# Designing a minibinder for a HIT domain protein

The target is a HIT domain-containing protein from the Parcubacteria group.

Target sequence: MTGLRSKEAEEEYREHKENGGLSKGCPLCSEKILKEFKHWKILKNRFPYDRIAQDHDMIVSMRHVKEGELTDEEFIELREIKNNFVFDSYQYVIESSMKQKSIPEHFHLHLVNTKD

Starting binder sequence: GLSLFQRVLRKVREIFPEHAEAYAILILLGFDGPDSDDPDEVFRVTASSGRTYQMTAEIAKAAFRDLKREVFQ

Computed backbone of the complex, before any changes:
Amino acid sequence: MTGLRSKEAEEEYREHKENGGLSKGCPLCSEKILKEFKHWKILKNRFPYDRIAQDHDMIVSMRHVKEGELTDEEFIELREIKNNFVFDSYQYVIESSMKQKSIPEHFHLHLVNTKD
Amino acid sequence: GLSLFQRVLRKVREIFPEHAEAYAILILLGFDGPDSDDPDEVFRVTASSGRTYQMTAEIAKAAFRDLKREVFQ
């Protein structure tokens, strides 16, 4: 649970996980891709940080891997994407801790524009 | 009325006017959740300027606790 979602949004996310079943596997592997790069994809977050975010997307590794499994090539491209695209489109990149990640097995970063 | 984020942001801006949004996000990451039990864990937010802001979970939770009574009224 994080302070970035309302209690109602956290409950909806929990119910989605319980009702949708974990039988479908990783949701980050199957969500619609908004923008595709060689090693990374940008997805819309279906369960946004509604206390802070006007827009909430994620940059997600193409491979289903943890941060420690990322290659040097993947990290180099991530840095390039941040500098050439992400920082032009989003105000903040948020790194959830490993303990607070909802999907710790598939590396992703949160891309947020805040509410005014 | 002001959202929770705006209430936290207003209080933080009194202390750090130029960096308040990033610190408000970090403090809200430390909101009293049952699953954070590592006080040395580091929360990070990177702004579009490229500047990275961070707090330990201990500091973020303490800051939120201090603000809680003034923000959640």

All structures and effects on binding here are a model's predictions, presumably reasonable but not measured.

## The helical face

Round 1 changes the binder's Leu29 to His and Ala47 to Ser. Leu29, in helix 2, packs against the target's Leu4 and Ile94, while Ala47, in strand 1, rests on the target's Tyr92. Applied to the starting design, the pair is predicted to favor binding, and the variant becomes the incumbent. His29 keeps the Leu4 contact and adds hydrogen bonds to the target's Thr2, Gly3 and Gln100; Ser47 stays on Tyr92. Histidine can both pack and hydrogen-bond, which may suit this partly polar site, though neither replacement is tested alone.

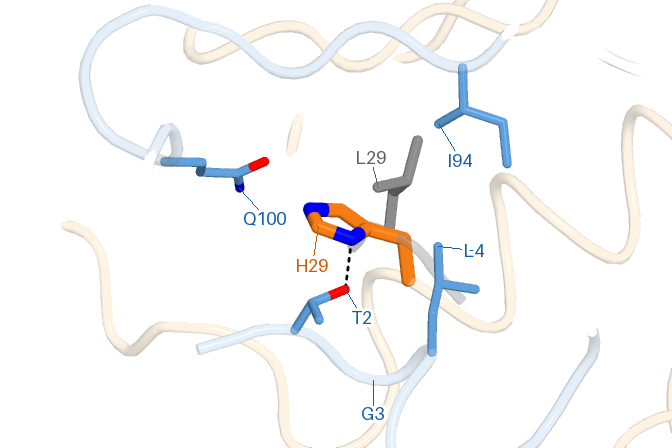
Leu29 to His near target Thr2, Gly3, Leu4, Ile94 and Gln100, with the old side chain gray, the new one orange and target residues blue. Here and below, any dashes link polar atoms that lie close in one sampled model; the text follows the consensus of the predictions, so the two can differ.

Round 2 changes Glu21 to Asp and Val42 to Leu. Glu21, in helix 2, packs on and hydrogen-bonds to the target's Tyr92 and Thr114; Val42, in a loop, only grazes the target's Ser97. The variant's predicted grip on the target is looser than before. Leu42 remains marginal, and Asp21 holds Tyr92 but loses Thr114. Aspartate, one carbon shorter, probably cannot span both hydroxyl groups.

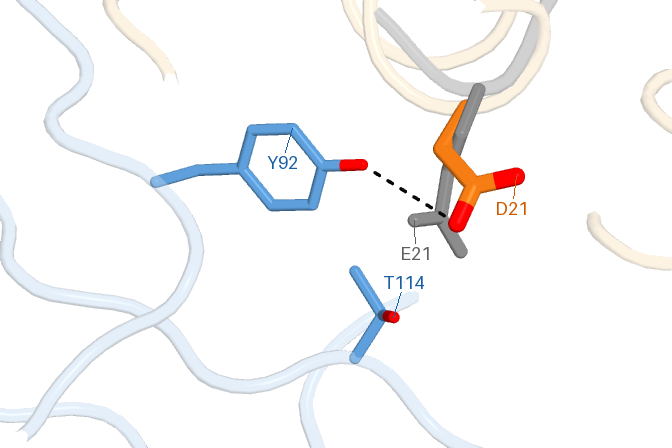
Glu21 to Asp, with target Tyr92 and Thr114.

Round 3 changes Phe31 to Leu in helix 2, where the ring lies against the target's Arg51. According to the prediction, this makes the binder better at holding the target, and Leu31 is carried forward. Leucine itself hardly reaches Arg51, but the binder's Ile25 now packs on the target's Ile94, and its Asp32 on the target's Gly3. A smaller side chain may let the helix settle more comfortably.

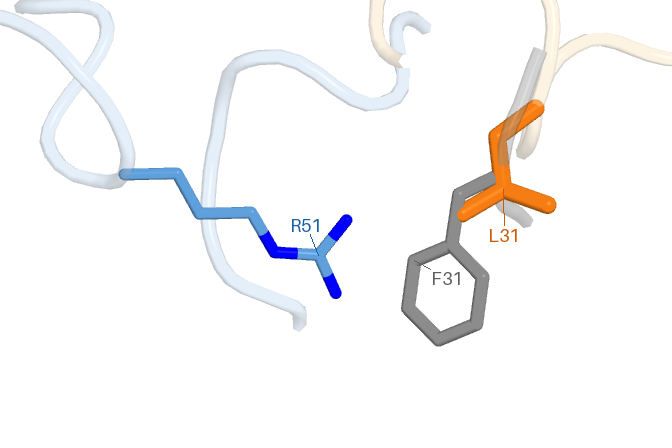
Phe31 to Leu, with target Arg51.

Round 4 changes Ile25 to Ala and His29 to Leu, both in helix 2. Ile25 sits among the target's Leu4, Ile52, Tyr92 and Ile94, while His29 touches its Leu4 and hydrogen-bonds to its Thr2 and Gln100. If these replacements are introduced, the computed verdict for binding is severe impairment. The model finds no reliable placement for the binder. Since the starting design docks with Leu29, suspicion falls more on alanine, which would leave a hydrophobic patch poorly covered.

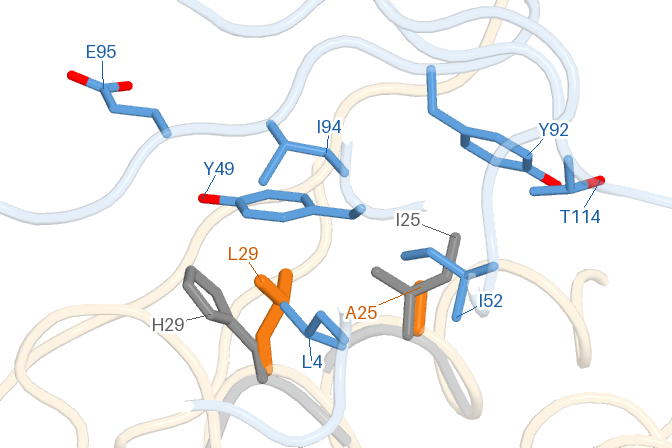
Ile25 to Ala and His29 to Leu, with target residues including Leu4, Ile52, Tyr92 and Ile94.

Round 5 changes the binder's Leu4 to Tyr in helix 1, where leucine packs on the target's Arg51. Given this replacement, the variant is expected to fall short of the incumbent in binding. Tyr4 keeps Arg51 and hydrogen-bonds to the target's Gly3 backbone, but the binder's Ile25 loses the target's Leu4 and Ile52, and His29 loses its bond to Thr2. The larger ring may gain its bond by disturbing the packing nearby.

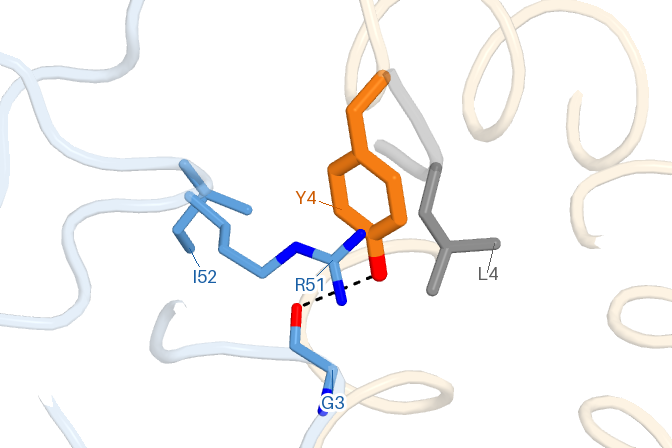
Binder Leu4 to Tyr, with target Gly3, Arg51 and Ile52.

Round 6 changes Leu31 to Trp, at a helix 2 position that just brushes the target's Arg51. With tryptophan, the modelled complex seems more loosely bound. The ring only skims the target's Gly3 and Arg51, and the binder's Asp32 stops packing on Gly3. As with phenylalanine, aromatic bulk here appears to hinder a neighbor.

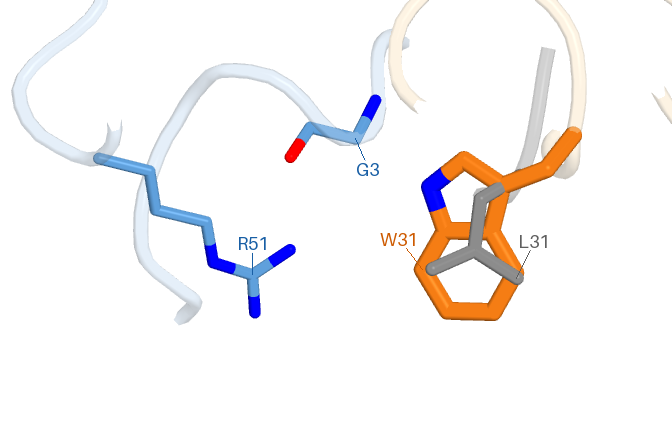
Leu31 to Trp, with target Gly3 and Arg51.

Round 7 changes Asp32 to Leu. This helix 2 aspartate packs on the target's Met1 and Gly3 and forms a salt bridge with its Arg51. Applied to the incumbent, the replacement is predicted to disfavor binding strongly. Leu32 retains only Gly3, and the binder's Ile25 slips off the target's Ile94. A hydrocarbon can neither pair with arginine nor accept hydrogen bonds, which probably accounts for much of the cost.

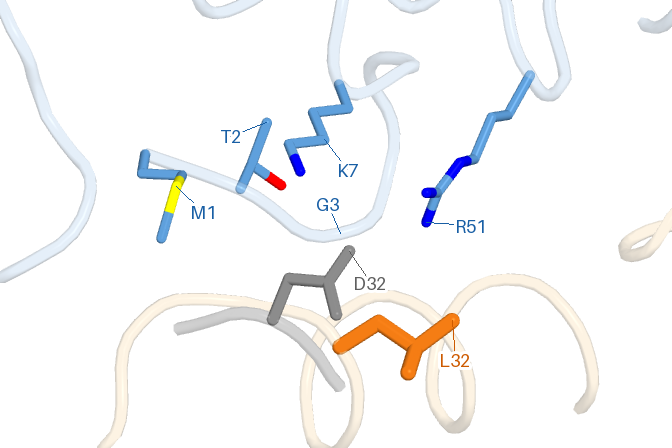
Asp32 to Leu, with target Met1, Thr2, Gly3, Lys7 and Arg51.

## The strand and the helices beside it

Round 8 changes Arg44 to Tyr in strand 1 and Ser48 to His in the following loop. Their backbones hydrogen-bond to the target's Glu95 and Gln91, respectively, and Ser48 also packs on its Phe87. The variant's computed grip is much looser than before. Both backbone bonds survive and His48 adds packing on Gln91, although the binder's Val45 loses the target's Ile94. These contacts do little to explain so large a drop.

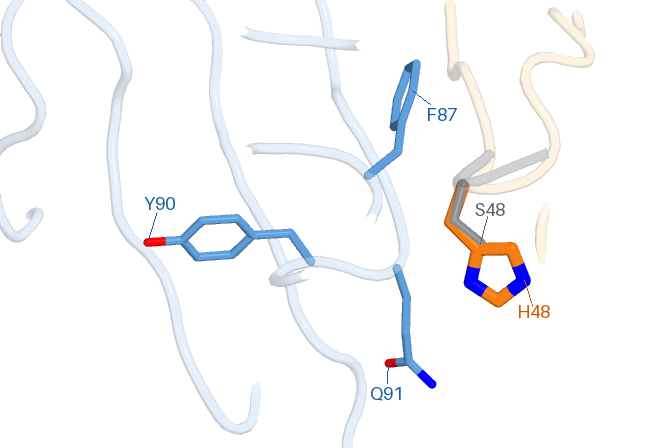
Ser48 to His, with target Phe87, Tyr90 and Gln91.

Round 9 changes Glu21 to Tyr and Arg44 to Asn. Glu21 bridges the target's Tyr92 and Thr114, and Arg44 pairs through its backbone with the target's Glu95. According to the prediction, the pair makes the binder far worse at holding the target. Asn44 preserves the backbone bond, while Tyr21 touches both of glutamate's partners but hydrogen-bonds to neither. Packing seems a poor substitute for those bonds, though losing a positive charge near Glu95 could also matter.

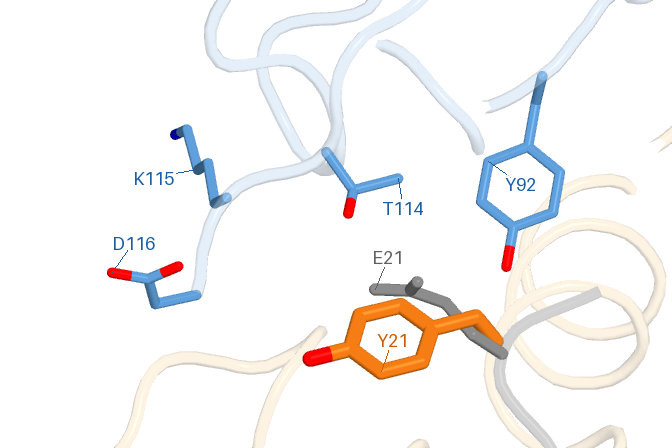
Glu21 to Tyr, with target Tyr92, Thr114, Lys115 and Asp116.

Round 10 changes Phe5 to Leu and Asp37 to Glu. Phe5, in helix 1, packs on the target's Ile52; Asp37, in a loop, has no lasting contact with the target. With both introduced, the predicted verdict for binding is major impairment. Leu5 still meets Ile52 and Glu37 grazes the target's Lys99, but the binder's Ile25, His29 and Asp32 each lose contact with part of the target's N-terminal segment. Phenylalanine may help position helix 2, although the two replacements cannot be separated.

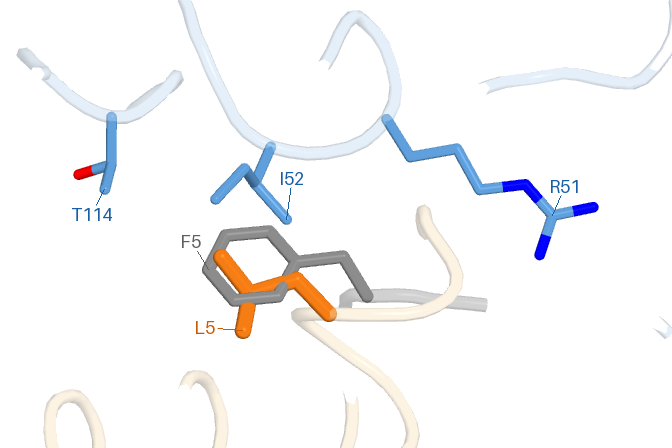
Phe5 to Leu, with target Arg51, Ile52 and Thr114.

Round 11 changes Leu28 to Phe and Asp32 to Lys, both in helix 2. Leu28 makes a backbone hydrogen bond with the target's Gly3, and Asp32 touches its Met1 and Gly3 while pairing with its Arg51. Given these replacements, the variant is expected to bind less well than the incumbent. Phe28 keeps the bond and adds packing on the target's Gly3, Leu4 and Arg51, but Lys32 makes only slight contact with Met1. Reversing the charge near Arg51 plausibly outweighs the added packing.

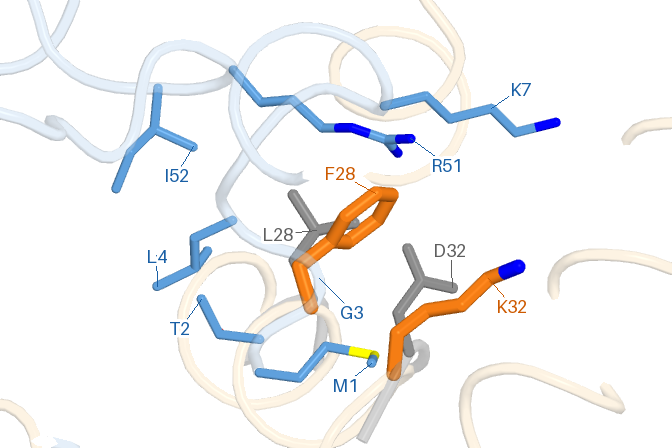
Leu28 to Phe and Asp32 to Lys, with target residues including Met1, Gly3, Leu4 and Arg51.

Round 12 changes Phe5 to Met and Ala22 to Tyr. Phe5 rests on the target's Ile52, and Ala22, in helix 2, lies just within reach of the target's Tyr92. With this pair, the modelled complex seems far more loosely bound. No dependable bound arrangement emerges, so there are no new contacts to read. Tyrosine may crowd the space alanine occupies, or flexible methionine may give less support than the ring.

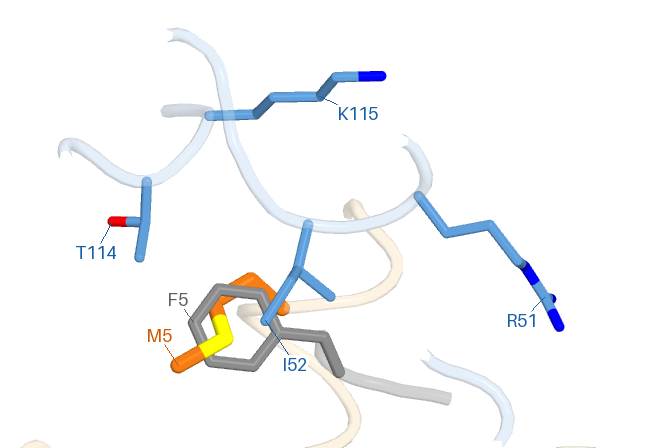
Phe5 to Met, with target Arg51, Ile52, Thr114 and Lys115.

## The strand, the loop and helix 2

Round 13 changes Phe43 to Thr and Val45 to Ile, both in strand 1. Phe43 lies on the target's Ser97 and Gln100, and Val45 on its Tyr92 and Ile94. Applied to the incumbent, the pair is predicted to favor binding strongly, and both replacements are kept. Thr43 packs on the target's Ser96 and hydrogen-bonds to the Ser97 backbone, while Ile45 keeps valine's partners. The binder's His29 trades its bond to the target's Thr2 for one to Ser96. Threonine probably suits this polar loop, and isoleucine may fill the hydrophobic site more fully; both are also good strand formers. The credit belongs to the pair.

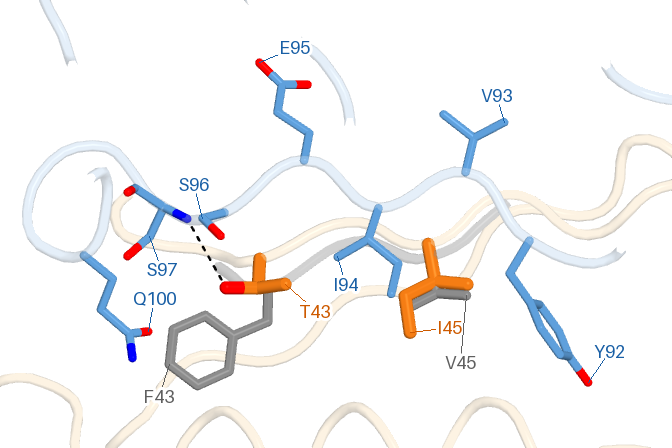
Phe43 to Thr and Val45 to Ile, with target residues including Tyr92, Ile94, Ser96, Ser97 and Gln100.

Round 14 changes Phe5 to Tyr and Glu41 to Gln. Phe5 packs on the target's Ile52, while Glu41, in the loop before the strand, hydrogen-bonds to the target's Ser97 and the backbone of its Met98 and Lys99. The variant's predicted grip is looser than before. Tyr5 stays on Ile52, but Gln41 holds only Lys99. A carboxylate probably gathers this loop's hydrogen-bond donors better than a neutral amide does, though tyrosine may share the blame.

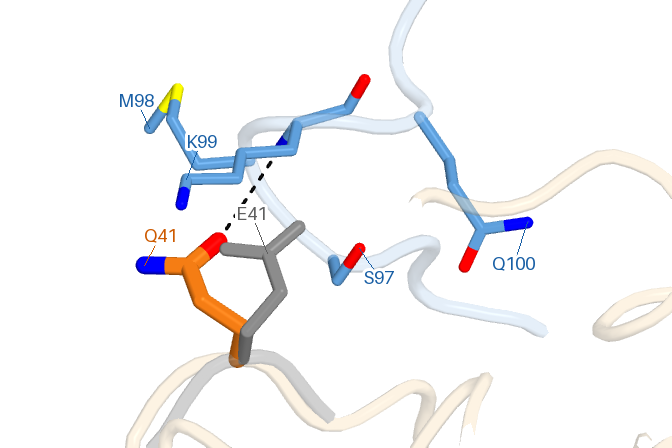
Glu41 to Gln, with target Ser97, Met98, Lys99 and Gln100.

Round 15 changes Glu21 to Leu and Leu31 to Phe. Glu21 hydrogen-bonds to the target's Tyr92 and Thr114, and Leu31 now packs on its Met1. According to the prediction, these replacements make the binder much worse at holding the target. Leu21 merely packs on Tyr92, and Phe31 finds no stable partner. Both positions give up interactions, so either could be responsible.

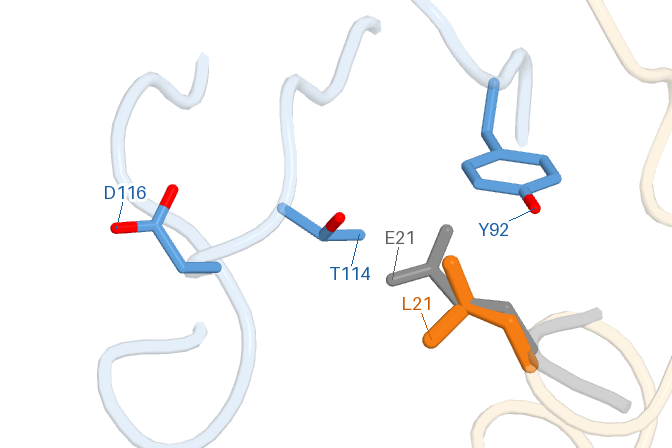
Glu21 to Leu, with target Tyr92, Thr114 and Asp116.

Round 16 changes Leu28 to Thr and Pro34 to Leu. Leu28 lightly touches the target's Gly3, Leu4 and Ile52; Pro34, in the loop after helix 2, packs on the target's Lys99 and Gln100. If both are introduced, the expected verdict for binding is a large impairment. Thr28 packs on Gly3 and Leu4, but Leu34 makes no steady contact, and the binder's His29 loses its bond to the target's Ser96. Proline's rigidity may hold the loop in place, and threonine tends to destabilize helices.

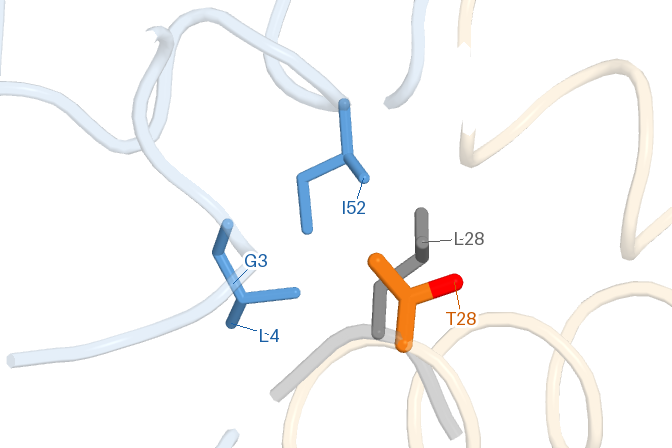
Leu28 to Thr, with target Gly3, Leu4 and Ile52.

Round 17 changes Glu21 to Leu alone, at the position bridging the target's Tyr92 and Thr114. Given this replacement, the variant is expected to fall far short of the incumbent in binding. Leu21 again packs on Tyr92 without either hydrogen bond. This replacement is therefore enough to produce a large drop like that of round 15. Aspartate, tyrosine and leucine all lose the bond to Thr114, suggesting that both glutamate's length and its carboxylate matter.

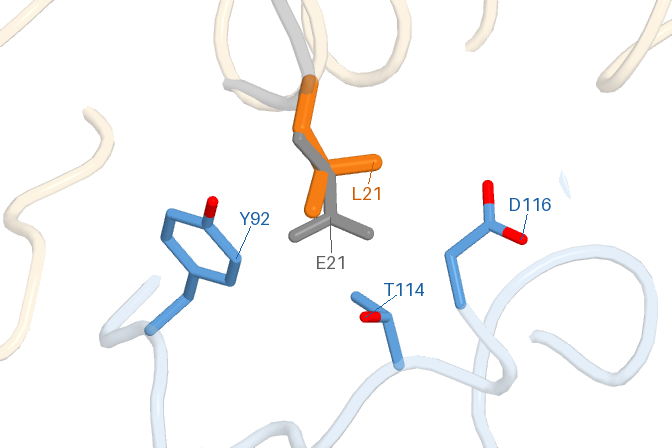
Glu21 to Leu on its own, with target Tyr92, Thr114 and Asp116.

## The whole interface

The best design overall comes from round 13 and carries Leu29 to His, Phe31 to Leu, Phe43 to Thr, Val45 to Ile and Ala47 to Ser. It is predicted to bind far better than the starting design, with a confidently modelled interface.

Final binder sequence: GLSLFQRVLRKVREIFPEHAEAYAILILHGLDGPDSDDPDEVTRITSSSGRTYQMTAEIAKAAFRDLKREVFQ

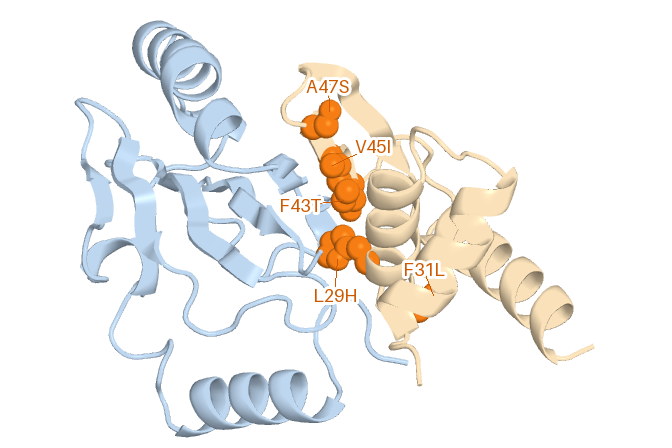
The final complex, with the target pale blue, the binder pale orange and side chains that differ from the start as orange spheres.

The predictions favor a binder that pairs the backbone of positions 44, 46 and 48 with the target's Glu95, Val93 and Gln91. Beside this pairing, they favor branched hydrophobic side chains: Ile25 against the target's Leu4, Ile52 and Tyr92, and Ile45 against its Tyr92 and Ile94. The binder's Leu4 and Phe5 cover the target's Arg51 and Ile52.

Around that center, the models prefer well-placed polar groups. The clearest cases are Glu21, reaching the target's Tyr92 and Thr114, and Asp32, which pairs with its Arg51 in earlier designs and hydrogen-bonds to its Gly3 and Gln100 in the final one. His29, Pro34, Glu41 and Thr43 suit the target's loop and helical turn from Ser96 to Gln100, although their evidence comes from paired replacements.

The predictions argue against aromatic bulk at binder positions 4 and 31, against replacing the carboxylates at 21 and 32 with hydrophobic groups and, less certainly, against shrinking Ile25 or replacing Phe5.